Walking an antibody across the surface of a HicB-like antitoxin

Target, a HicB-like antitoxin of toxin-antitoxin system domain-containing protein from Rhodospirillales: MNYTYAVVIETDDLGGFSAFFPDLPGCVGAGDSVEACFQDALDALALHLAGMIEDGDSLPAPTPLSDVEVDPDIQVAAILLASVPVTGRTMRVNITMDATLVAAIDGVTSNRSAWLADAALRALRSNR
Starting antibody, heavy chain (HC) and light chain (LC), each numbered sequentially from its own first residue: VH: EVQLQQSGPELVKPGASVKISCKASGYTFTSHYMNWVKQSHGKNLEWIGLINPYSGKARYNQKFKGKATLTVDKSSRTAYMELLSLTSEDSAVYYCARNTPRYNSMDVWGAGTTVTVSS VL: DIQMTQTTSSLSASLGDRVTISCRASQDIRKNLHWYQQKPDGTVNLLIFYTDKLHSGVPSRFSGSGSGTDYSLTISNLEQEDIATYFCQQARSHPFTFGGGTKLEIK

Modelled complex:
């Protein structure tokens, strides 16, 4: 699943950049350019969200980019959407399927479980 | 159990360099940034910087740019801080502290490494 | 840089007392405020994170509060082991910064 949050990239007094996430207190990044800072913020975001999931916490709803409010003392270089994949925990499930369908799936993949998980994800996306 | 084991005390001469280590155990080393903090005699805590042990990228307090260099060795689960061109102002206790990804709190601290700069 | 000020540098109290240690930021830190205890032997422990969240294993007699620029740590029912120096730290932005510390003594 991809999760998307607004990130604010601010300048510092020395020509470097810092990033923070309005919806994710404590998640920060840094870099010597906007681009480097954004990449560091993506790395930080991935770790932050993984930590929240591991702790059993629900992820906050993202603030729409147009609604982001920034302290007027902050010198903003950019406000961007950061999107990272966060893999869920897997669980074993037992299912019953038509044997002919199972054989057809096995004919196109060497990993039945991975193929089915991907197919389910595609089906869920189509029903939005 | 999460532990951070720091190298022992250093007595060094002005103008020299010193590299101190912080060996991590009990958690996945690359899942938490590592902070370094200076404590000058008595009281003052100063954040030196932090390092992402996965990428090796560090962020520094401007006060310590040019003074401190942060590195990691993933295979040994060890973070390092090198202090250059030592003066008496660098005499302090130096801590490593594990950064929490959610709040950037420092949830586990090493015992500290005393650096004494004297002629 | 965000400056953190602990105006009380030392504090004496009796066993069983309730004390409050104050910390002020030079700008709004949006509750990104942590409290640390440094024992006389130099050992540093996290007590409270994100203003009011109790770190695992910390006694419930410790609590935190605040918002904006003004924050406090409250210790109720003081015990002998609470002899320590207490530091606040902001994590709103780099560089992370600490207050000057408040040394607590028990008579």
């Amino acid at each position: 699943m991809n999760y998307t949050y607004a990130v604010v990239i601010e300048t510092d007094d020395l020509g470097g950049f810092s990033a923070f996430f309005p919806d994710l207190p404590g998640c920060v990044g840094a870099g010597d350019s906007v681009e480097a800072c954004f990449q560091d913020a993506l790395d930080a975001l991935a770790l932050h969200l993984a930590g929240m999931i591991e702790d059993g916490d629900s992820l906050p709803a993202p603030t729409p980019l147009s609604d982001v409010e920034v302290d007027p003392d902050i010198q903003v270089a950019a406000i961007l959407l950061a999107s990272v994949p966060v893999t869920g925990r897997t669980m074993r499930v037992n299912i019953t399927m038509d044997a002919t369908l199972v054989a057809a799936i096995d004919g196109v993949t060497s990993n039945r479980s991975a193929w089915l998980a991907d197919a389910a994800l595609r089906a869920l996306r189509s029903n939005r | 159990e999460v532990q951070l084991q720091q190298s022992g005390p250093e007595l060094v001469k002005p103008g020299a360099s010193v590299k101190i280590s912080c060996k991590a155990s009990g958690y996945t080393f690359t899942s938490h940034y590592m902070n370094w903090v200076k404590q000058s005699h008595g009281k003052n805590l100063e954040w030196i910087g932090l390092i992402n042990p996965y990428s090796g990228k560090a962020r520094y307090n401007q006060k310590f740019k040019g003074k401190a260099t942060l590195t990691v060795d993933k295979s040994s689960r060890t973070a390092y801080m090198e202090l250059l061109s030592l003066t008496s102002e660098d005499s302090a206790v130096y801590y490593c502290a594990r950064n929490t990804p959610r709040y950037n709190s420092m949830d586990v601290w090493g015992a500290g490494t005393t650096v004494t700069v004297s002629s | 840089d965000i400056q953190m000020t602990q105006t009380t540098s030392s504090l004496s109290a009796s066993l069983g007392d309730r004390v409050t240690i104050s910390c002020r930021a030079s700008q709004d830190i949006r509750k990104n405020l942590h409290w640390y205890q440094q024992k006389p032997d130099g050992t540093v422990n996290l007590l409270i994170f994100y203003t009011d969240k109790l770190h695992s294993g910390v006694p419930s007699r410790f609590s935190g509060s605040g918002s904006g620029t003004d924050y406090s740590l409250t210790i109720s029912n003081l015990e002998q082991e609470d002899i320590a120096t207490y530091f606040c730290q902001q994590a709103r932005s780099h560089p992370f910064t600490f207050g000057g510390g408040t040394k607590l003594e028990i008579k």
Every structure and every effect on binding described here is the output of a prediction model, not a laboratory measurement.

1. The first variant carries HC P101G, in CDR-H3. Computed binding goes down, and the starting design stays the template. In the template, Pro101 rests against the target's Leu47, a helix residue, and its backbone hydrogen-bonds to the target's His48. The model does not settle on a reliable placement for the variant, so the contacts of Gly101 are unknown. A likely reason for the loss is that glycine has no side chain to offer Leu47.

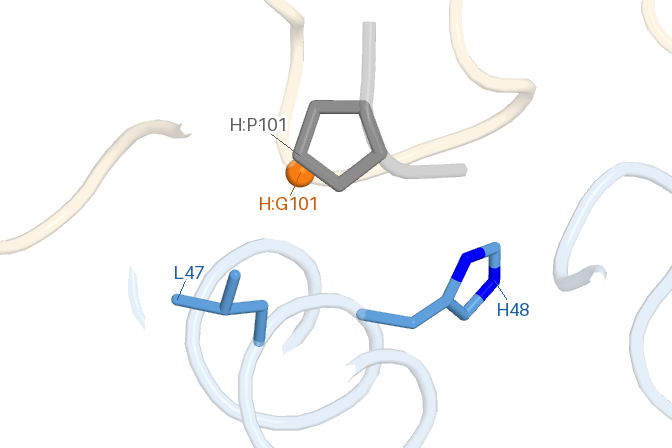
HC P101G beside target residues Leu47 and His48, with the old side chain in gray, the new one in orange and the target in blue. Each close-up shows one of several predicted models, with close polar atoms joined by dashes; some don't hold up in repeat predictions, and the text doesn't count them.

2. Next comes HC S31Y + HC N104T, pairing a CDR-H1 position with one in CDR-H3. The variant is inferior by the score, so the template is unchanged. Ser31 makes only slight contact with the target's Leu47, whereas the side chain of Asn104 hydrogen-bonds to the backbone of the target's Gly26, in a loop. The variant's pose is too uncertain to show what Tyr31 or Thr104 does. Threonine is also polar but differs in size and shape, so it may not replace asparagine's bond. Since the two substitutions came together, the loss cannot be assigned to either.

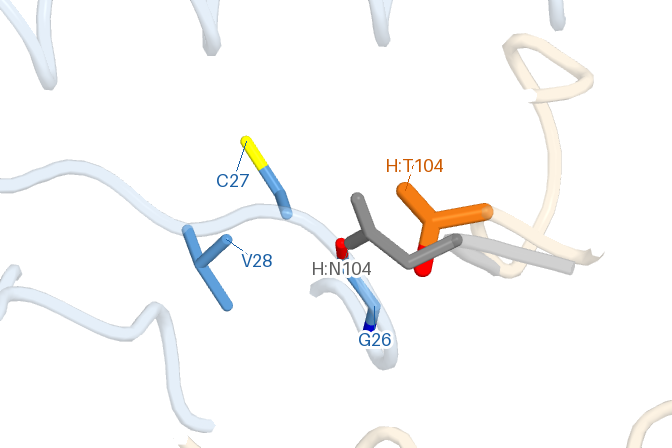
HC N104T, from the paired variant, laid onto the earlier pose near target residues Gly26, Cys27 and Val28.

3. This variant combines HC R59H, in CDR-H2, with LC H94Y, in CDR-L3: R59H + H94Y. The score shows a large predicted gain, and the variant becomes the template. Arg59 had only grazed the target's Ala30; His59 now lies against Ala30 and hydrogen-bonds to the target's Asp40. On the light chain, His94 touched Ala30, and Tyr94 covers both Ala30 and its strand neighbor Val28. HC Arg102 also gains contact with the target's Gly51. The larger aromatic ring of tyrosine probably suits this small, nonpolar patch, but the two substitutions were not separated, so they share the credit.

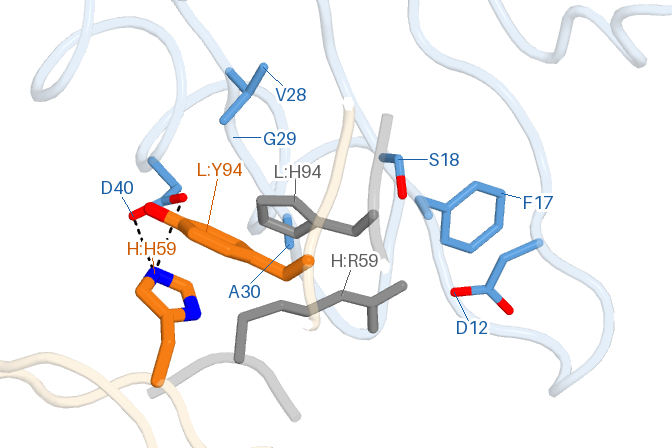
HC R59H and LC H94Y near target residues Val28, Gly29, Ala30 and Asp40.

4. HC P101G returns, now on the new template. This time the predicted loss is large, and the template stays. Pro101 still sits against the target's Leu47, though its backbone hydrogen bond to His48 is no longer listed. With Gly101 the complex again lacks a trustworthy pose. The same inference holds as before: removing the side chain takes away a nonpolar surface that Leu47 can use.

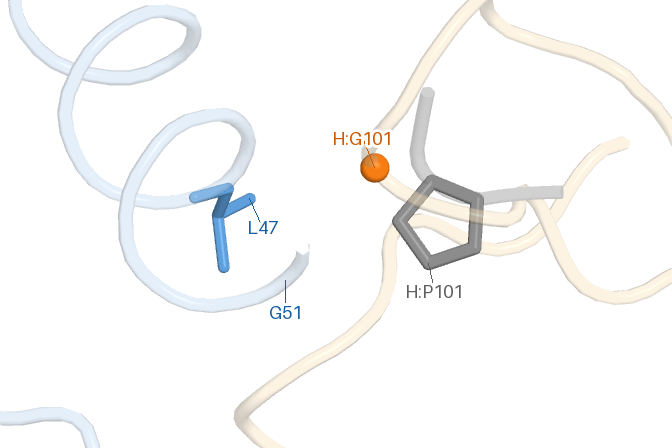
HC P101G in the new template, near target residues Leu47 and Gly51.

5. In CDR-L2, the substitution is LC Y50K. Computed binding goes down by a wide margin, and the template is kept. Tyr50 lies against the target's Pro25, a loop residue. Where Lys50 would go cannot be read from the prediction, which is not confident. Lysine is long enough to reach out but has no aromatic ring, and its charge gains nothing obvious from a proline; that may be why it is a poor replacement.

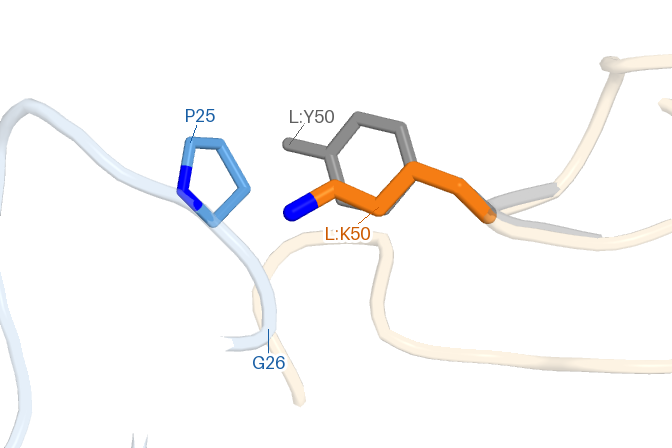
LC Y50K laid onto the earlier pose, near target residues Pro25 and Gly26.

6. HC Y33V alters CDR-H1. The variant is far inferior by the score and is not carried forward. Tyr33 is another residue that contacts the target's Leu47, so it shares that helix residue with Pro101. No dependable placement emerges for Val33. Valine is nonpolar, as Leu47 is, but much smaller than tyrosine, so it probably covers less of the leucine.

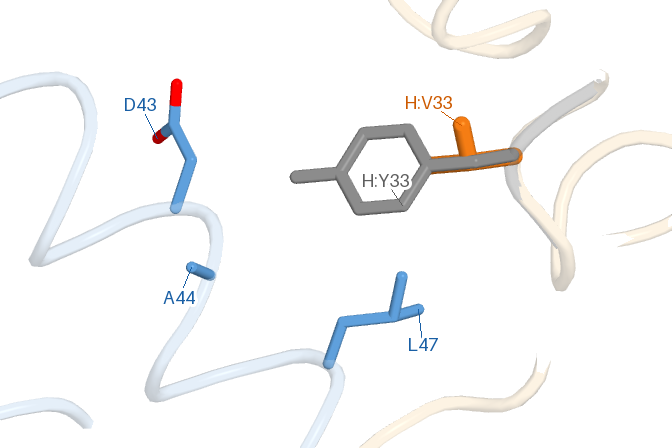
HC Y33V laid onto the earlier pose, near target residues Asp43, Ala44 and Leu47.

7. HC T28I + HC P101G joins a CDR-H1 substitution to the CDR-H3 one already seen. A large predicted loss follows, and the template remains. Thr28 has no lasting contact with the target, while Pro101 has its usual one with Leu47. The model is unsure of the variant's pose, so neither new residue can be assigned a contact. P101G alone is also far worse in this template, so the pair shows that T28I does not rescue it, but says little about T28I itself.

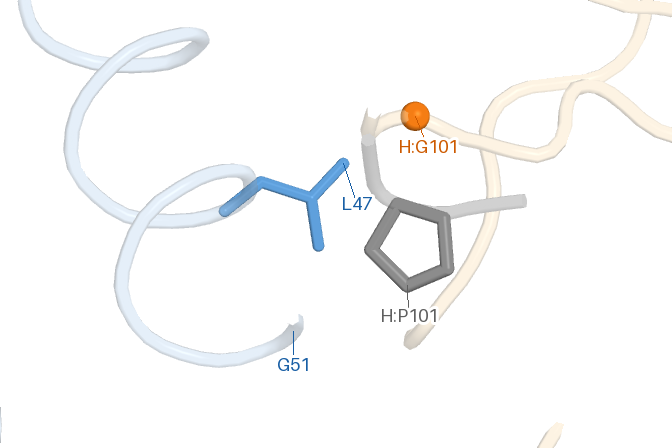
HC P101G, from the variant that also carries T28I, near target residues Leu47 and Gly51.

8. The substitution is HC Y33I, at the same CDR-H1 position as Y33V. Computed binding again drops sharply, leaving the template in place. Tyr33 touches Leu47 of the target; the prediction gives no firm position for Ile33. Isoleucine is larger than valine but still lacks an aromatic ring. The two variants together suggest that a nonpolar side chain is not enough here, and that the ring of tyrosine matters.

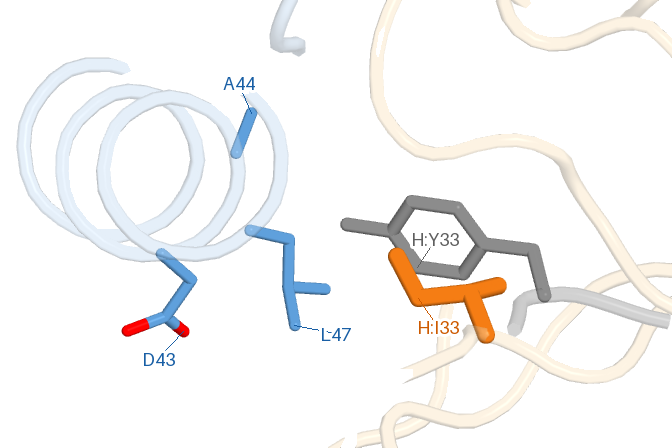
HC Y33I near target residues Asp43, Ala44 and Leu47.

9. LC A91L enlarges a small side chain in CDR-L3. By the score it is level with the template, which is therefore retained. Ala91 only brushes the target's Val28, and Leu91 does little more, lightly touching Gly26 and Val28. Elsewhere, contacts are exchanged: HC Thr28 gains a hydrogen bond to the target's Glu54, and HC Pro101 moves from Leu47 to His48 and Met52, while HC His59 loses Ala30 and HC Arg102 loses Gly51. Gains and losses on this scale may simply offset one another.

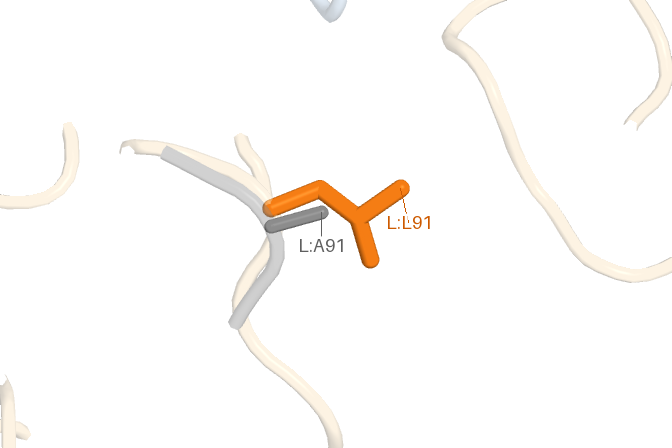
LC A91L, with no target residue close enough to be drawn.

10. LC Y94A trims the CDR-L3 tyrosine introduced earlier. The predicted loss is large, and the template does not change. Tyr94 spans the target's Val28 and Ala30, both strand residues. Ala94 comes without a confident pose, so its surroundings are unknown. Alanine is probably too small to cover the surface that tyrosine does.

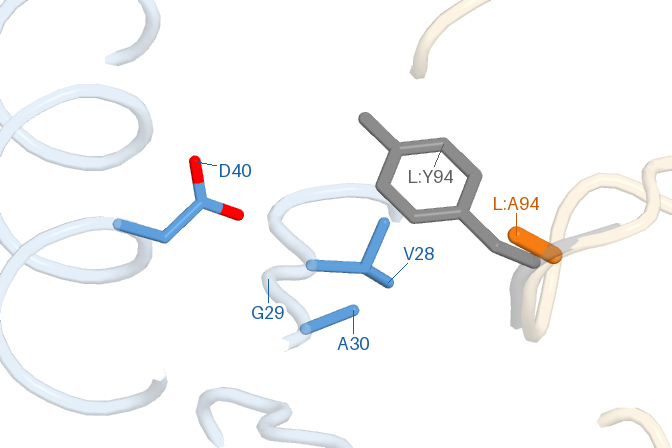
LC Y94A laid onto the earlier pose, near target residues Val28, Gly29, Ala30 and Asp40.

11. Two light-chain positions change at once in LC R30E + LC S93F, one in CDR-L1 and one in CDR-L3. The variant is superior by the score and becomes the template. Arg30 had lain against the target's Phe20; Glu30 instead makes slight contact with Ile74. Ser93 had no steady partner, and Phe93 now sits on the target's Ser18. There are costs: LC Asn32 loses its hydrogen bond to the backbone of Gly26, and LC Tyr94 loses Val28. The added contact from Phe93 may help, but no variant isolates it from R30E.

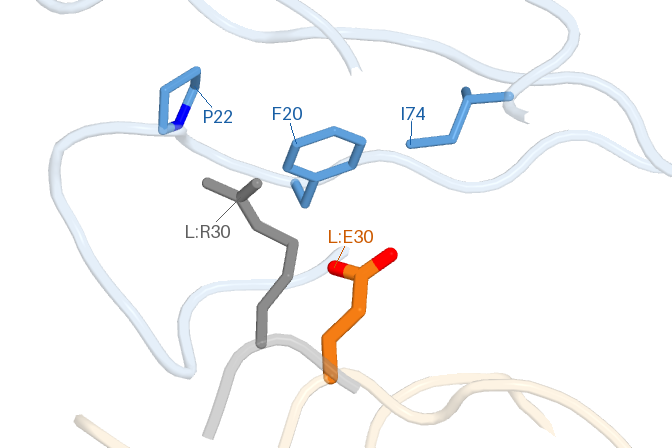
LC R30E, from the variant that also carries S93F, near target residues Phe20, Pro22 and Ile74.

12. HC N52D introduces an acid in CDR-H2. Computed binding goes up, and this variant is the new template. Asn52 only skims the target's Asp43, and Asp52 places a like charge close to it, which would normally be unfavorable. LC Tyr94 gains contact with the target's Gly29. The listed contacts do not really explain the improvement.

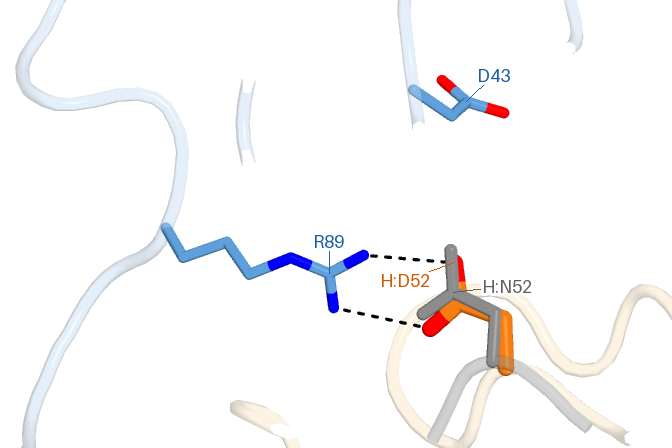
HC N52D near target residues Asp43 and Arg89.

13. LC Y50S revisits the CDR-L2 position. The variant scores far below the template, which stands. Tyr50 still covers the target's Pro25, and the model finds no convincing pose with Ser50. Serine is small and polar, lysine long and charged, yet both fare badly by prediction. What they share is the absence of an aromatic ring, the likeliest feature Pro25 is using.

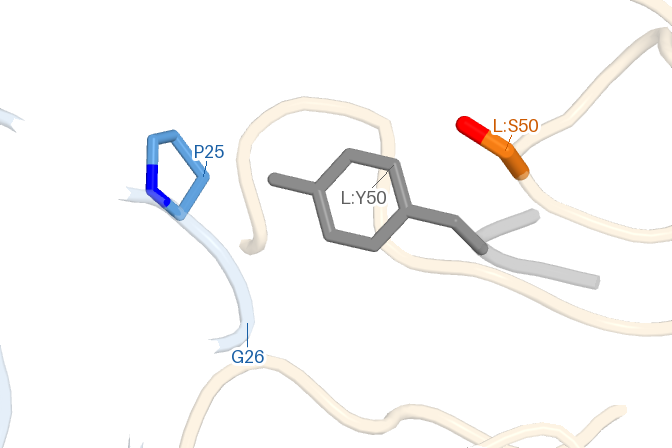
LC Y50S near target residues Pro25 and Gly26.

14. LC Y94W exchanges one aromatic residue for a bulkier one in CDR-L3. A large predicted loss results, and the template holds. Tyr94 now contacts the target's Gly29 and Ala30; the position of Trp94 is left unresolved. Because tryptophan keeps aromatic character, a ring alone cannot be sufficient. Its extra size may not fit here, just as alanine may be too small.

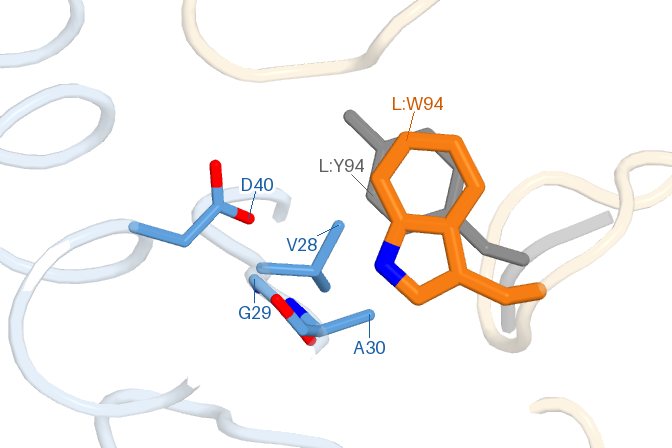
LC Y94W laid onto the earlier pose, near target residues Val28, Gly29, Ala30 and Asp40.

15. LC R92E reverses a charge in CDR-L3. Computed binding falls steeply, so the template is not replaced. Arg92 forms a salt bridge with the target's Glu10 and also lies against Phe20. Glu92 has no reliably modelled contacts. An acid cannot make that salt bridge and would probably repel Glu10.

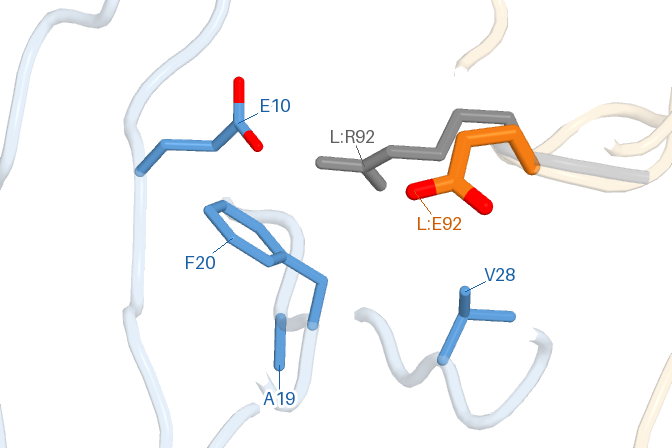
LC R92E laid onto the earlier pose, near target residues Glu10, Ala19, Phe20 and Val28.

The best design is therefore the template reached with HC N52D. It carries HC N52D + HC R59H + LC R30E + LC S93F + LC H94Y, and by the score it is far superior to the starting antibody.
Final design: VH: EVQLQQSGPELVKPGASVKISCKASGYTFTSHYMNWVKQSHGKNLEWIGLIDPYSGKAHYNQKFKGKATLTVDKSSRTAYMELLSLTSEDSAVYYCARNTPRYNSMDVWGAGTTVTVSS VL: DIQMTQTTSSLSASLGDRVTISCRASQDIEKNLHWYQQKPDGTVNLLIFYTDKLHSGVPSRFSGSGSGTDYSLTISNLEQEDIATYFCQQARFYPFTFGGGTKLEIK

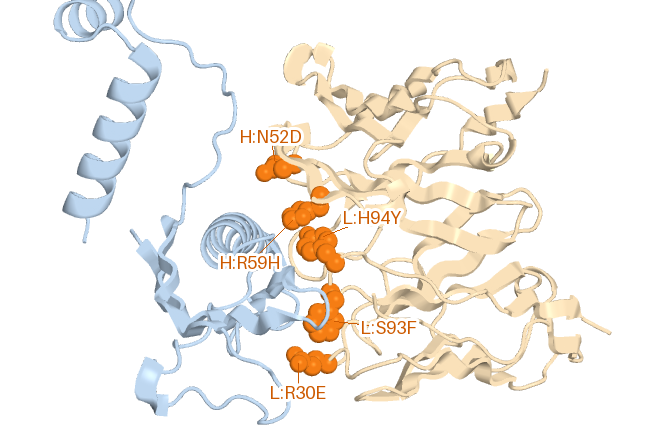
The whole final complex, with the target in pale blue, the binder in pale orange, and the side chains that differ from the start as orange spheres.

What does this target want from a binder? The predictions favor a nonpolar heavy-chain contact on the target's Leu47, made by Tyr33 and Pro101. Valine and isoleucine both fail to replace the tyrosine, and glycine fails at 101 each time it appears. On the light chain, they favor an aromatic side chain at 50, over Pro25, and tyrosine at 94, over Gly29 and Ala30, where alanine and tryptophan both do far worse.

The target's acidic residues call for basic partners. LC Arg92 pairs with Glu10, and reversing its charge is strongly disfavored. In the final model HC Arg102 pairs with Asp55 and Asp57, and HC Lys57 with Asp40 and Asp43, so keeping both basic seems prudent, although neither was varied. Acids are not excluded everywhere, since HC Asp52 is favored near Asp43 for reasons the contacts leave open.

Other lessons are softer. HC His59 and LC Phe93 make plausible new contacts, but each arrived with another substitution. HC Asn104, which bonds to the backbone of Gly26, is best kept polar, and asparagine is the safe choice, though its replacement was tried only alongside S31Y. LC position 91 appears tolerant, with leucine neither helping nor hurting by prediction.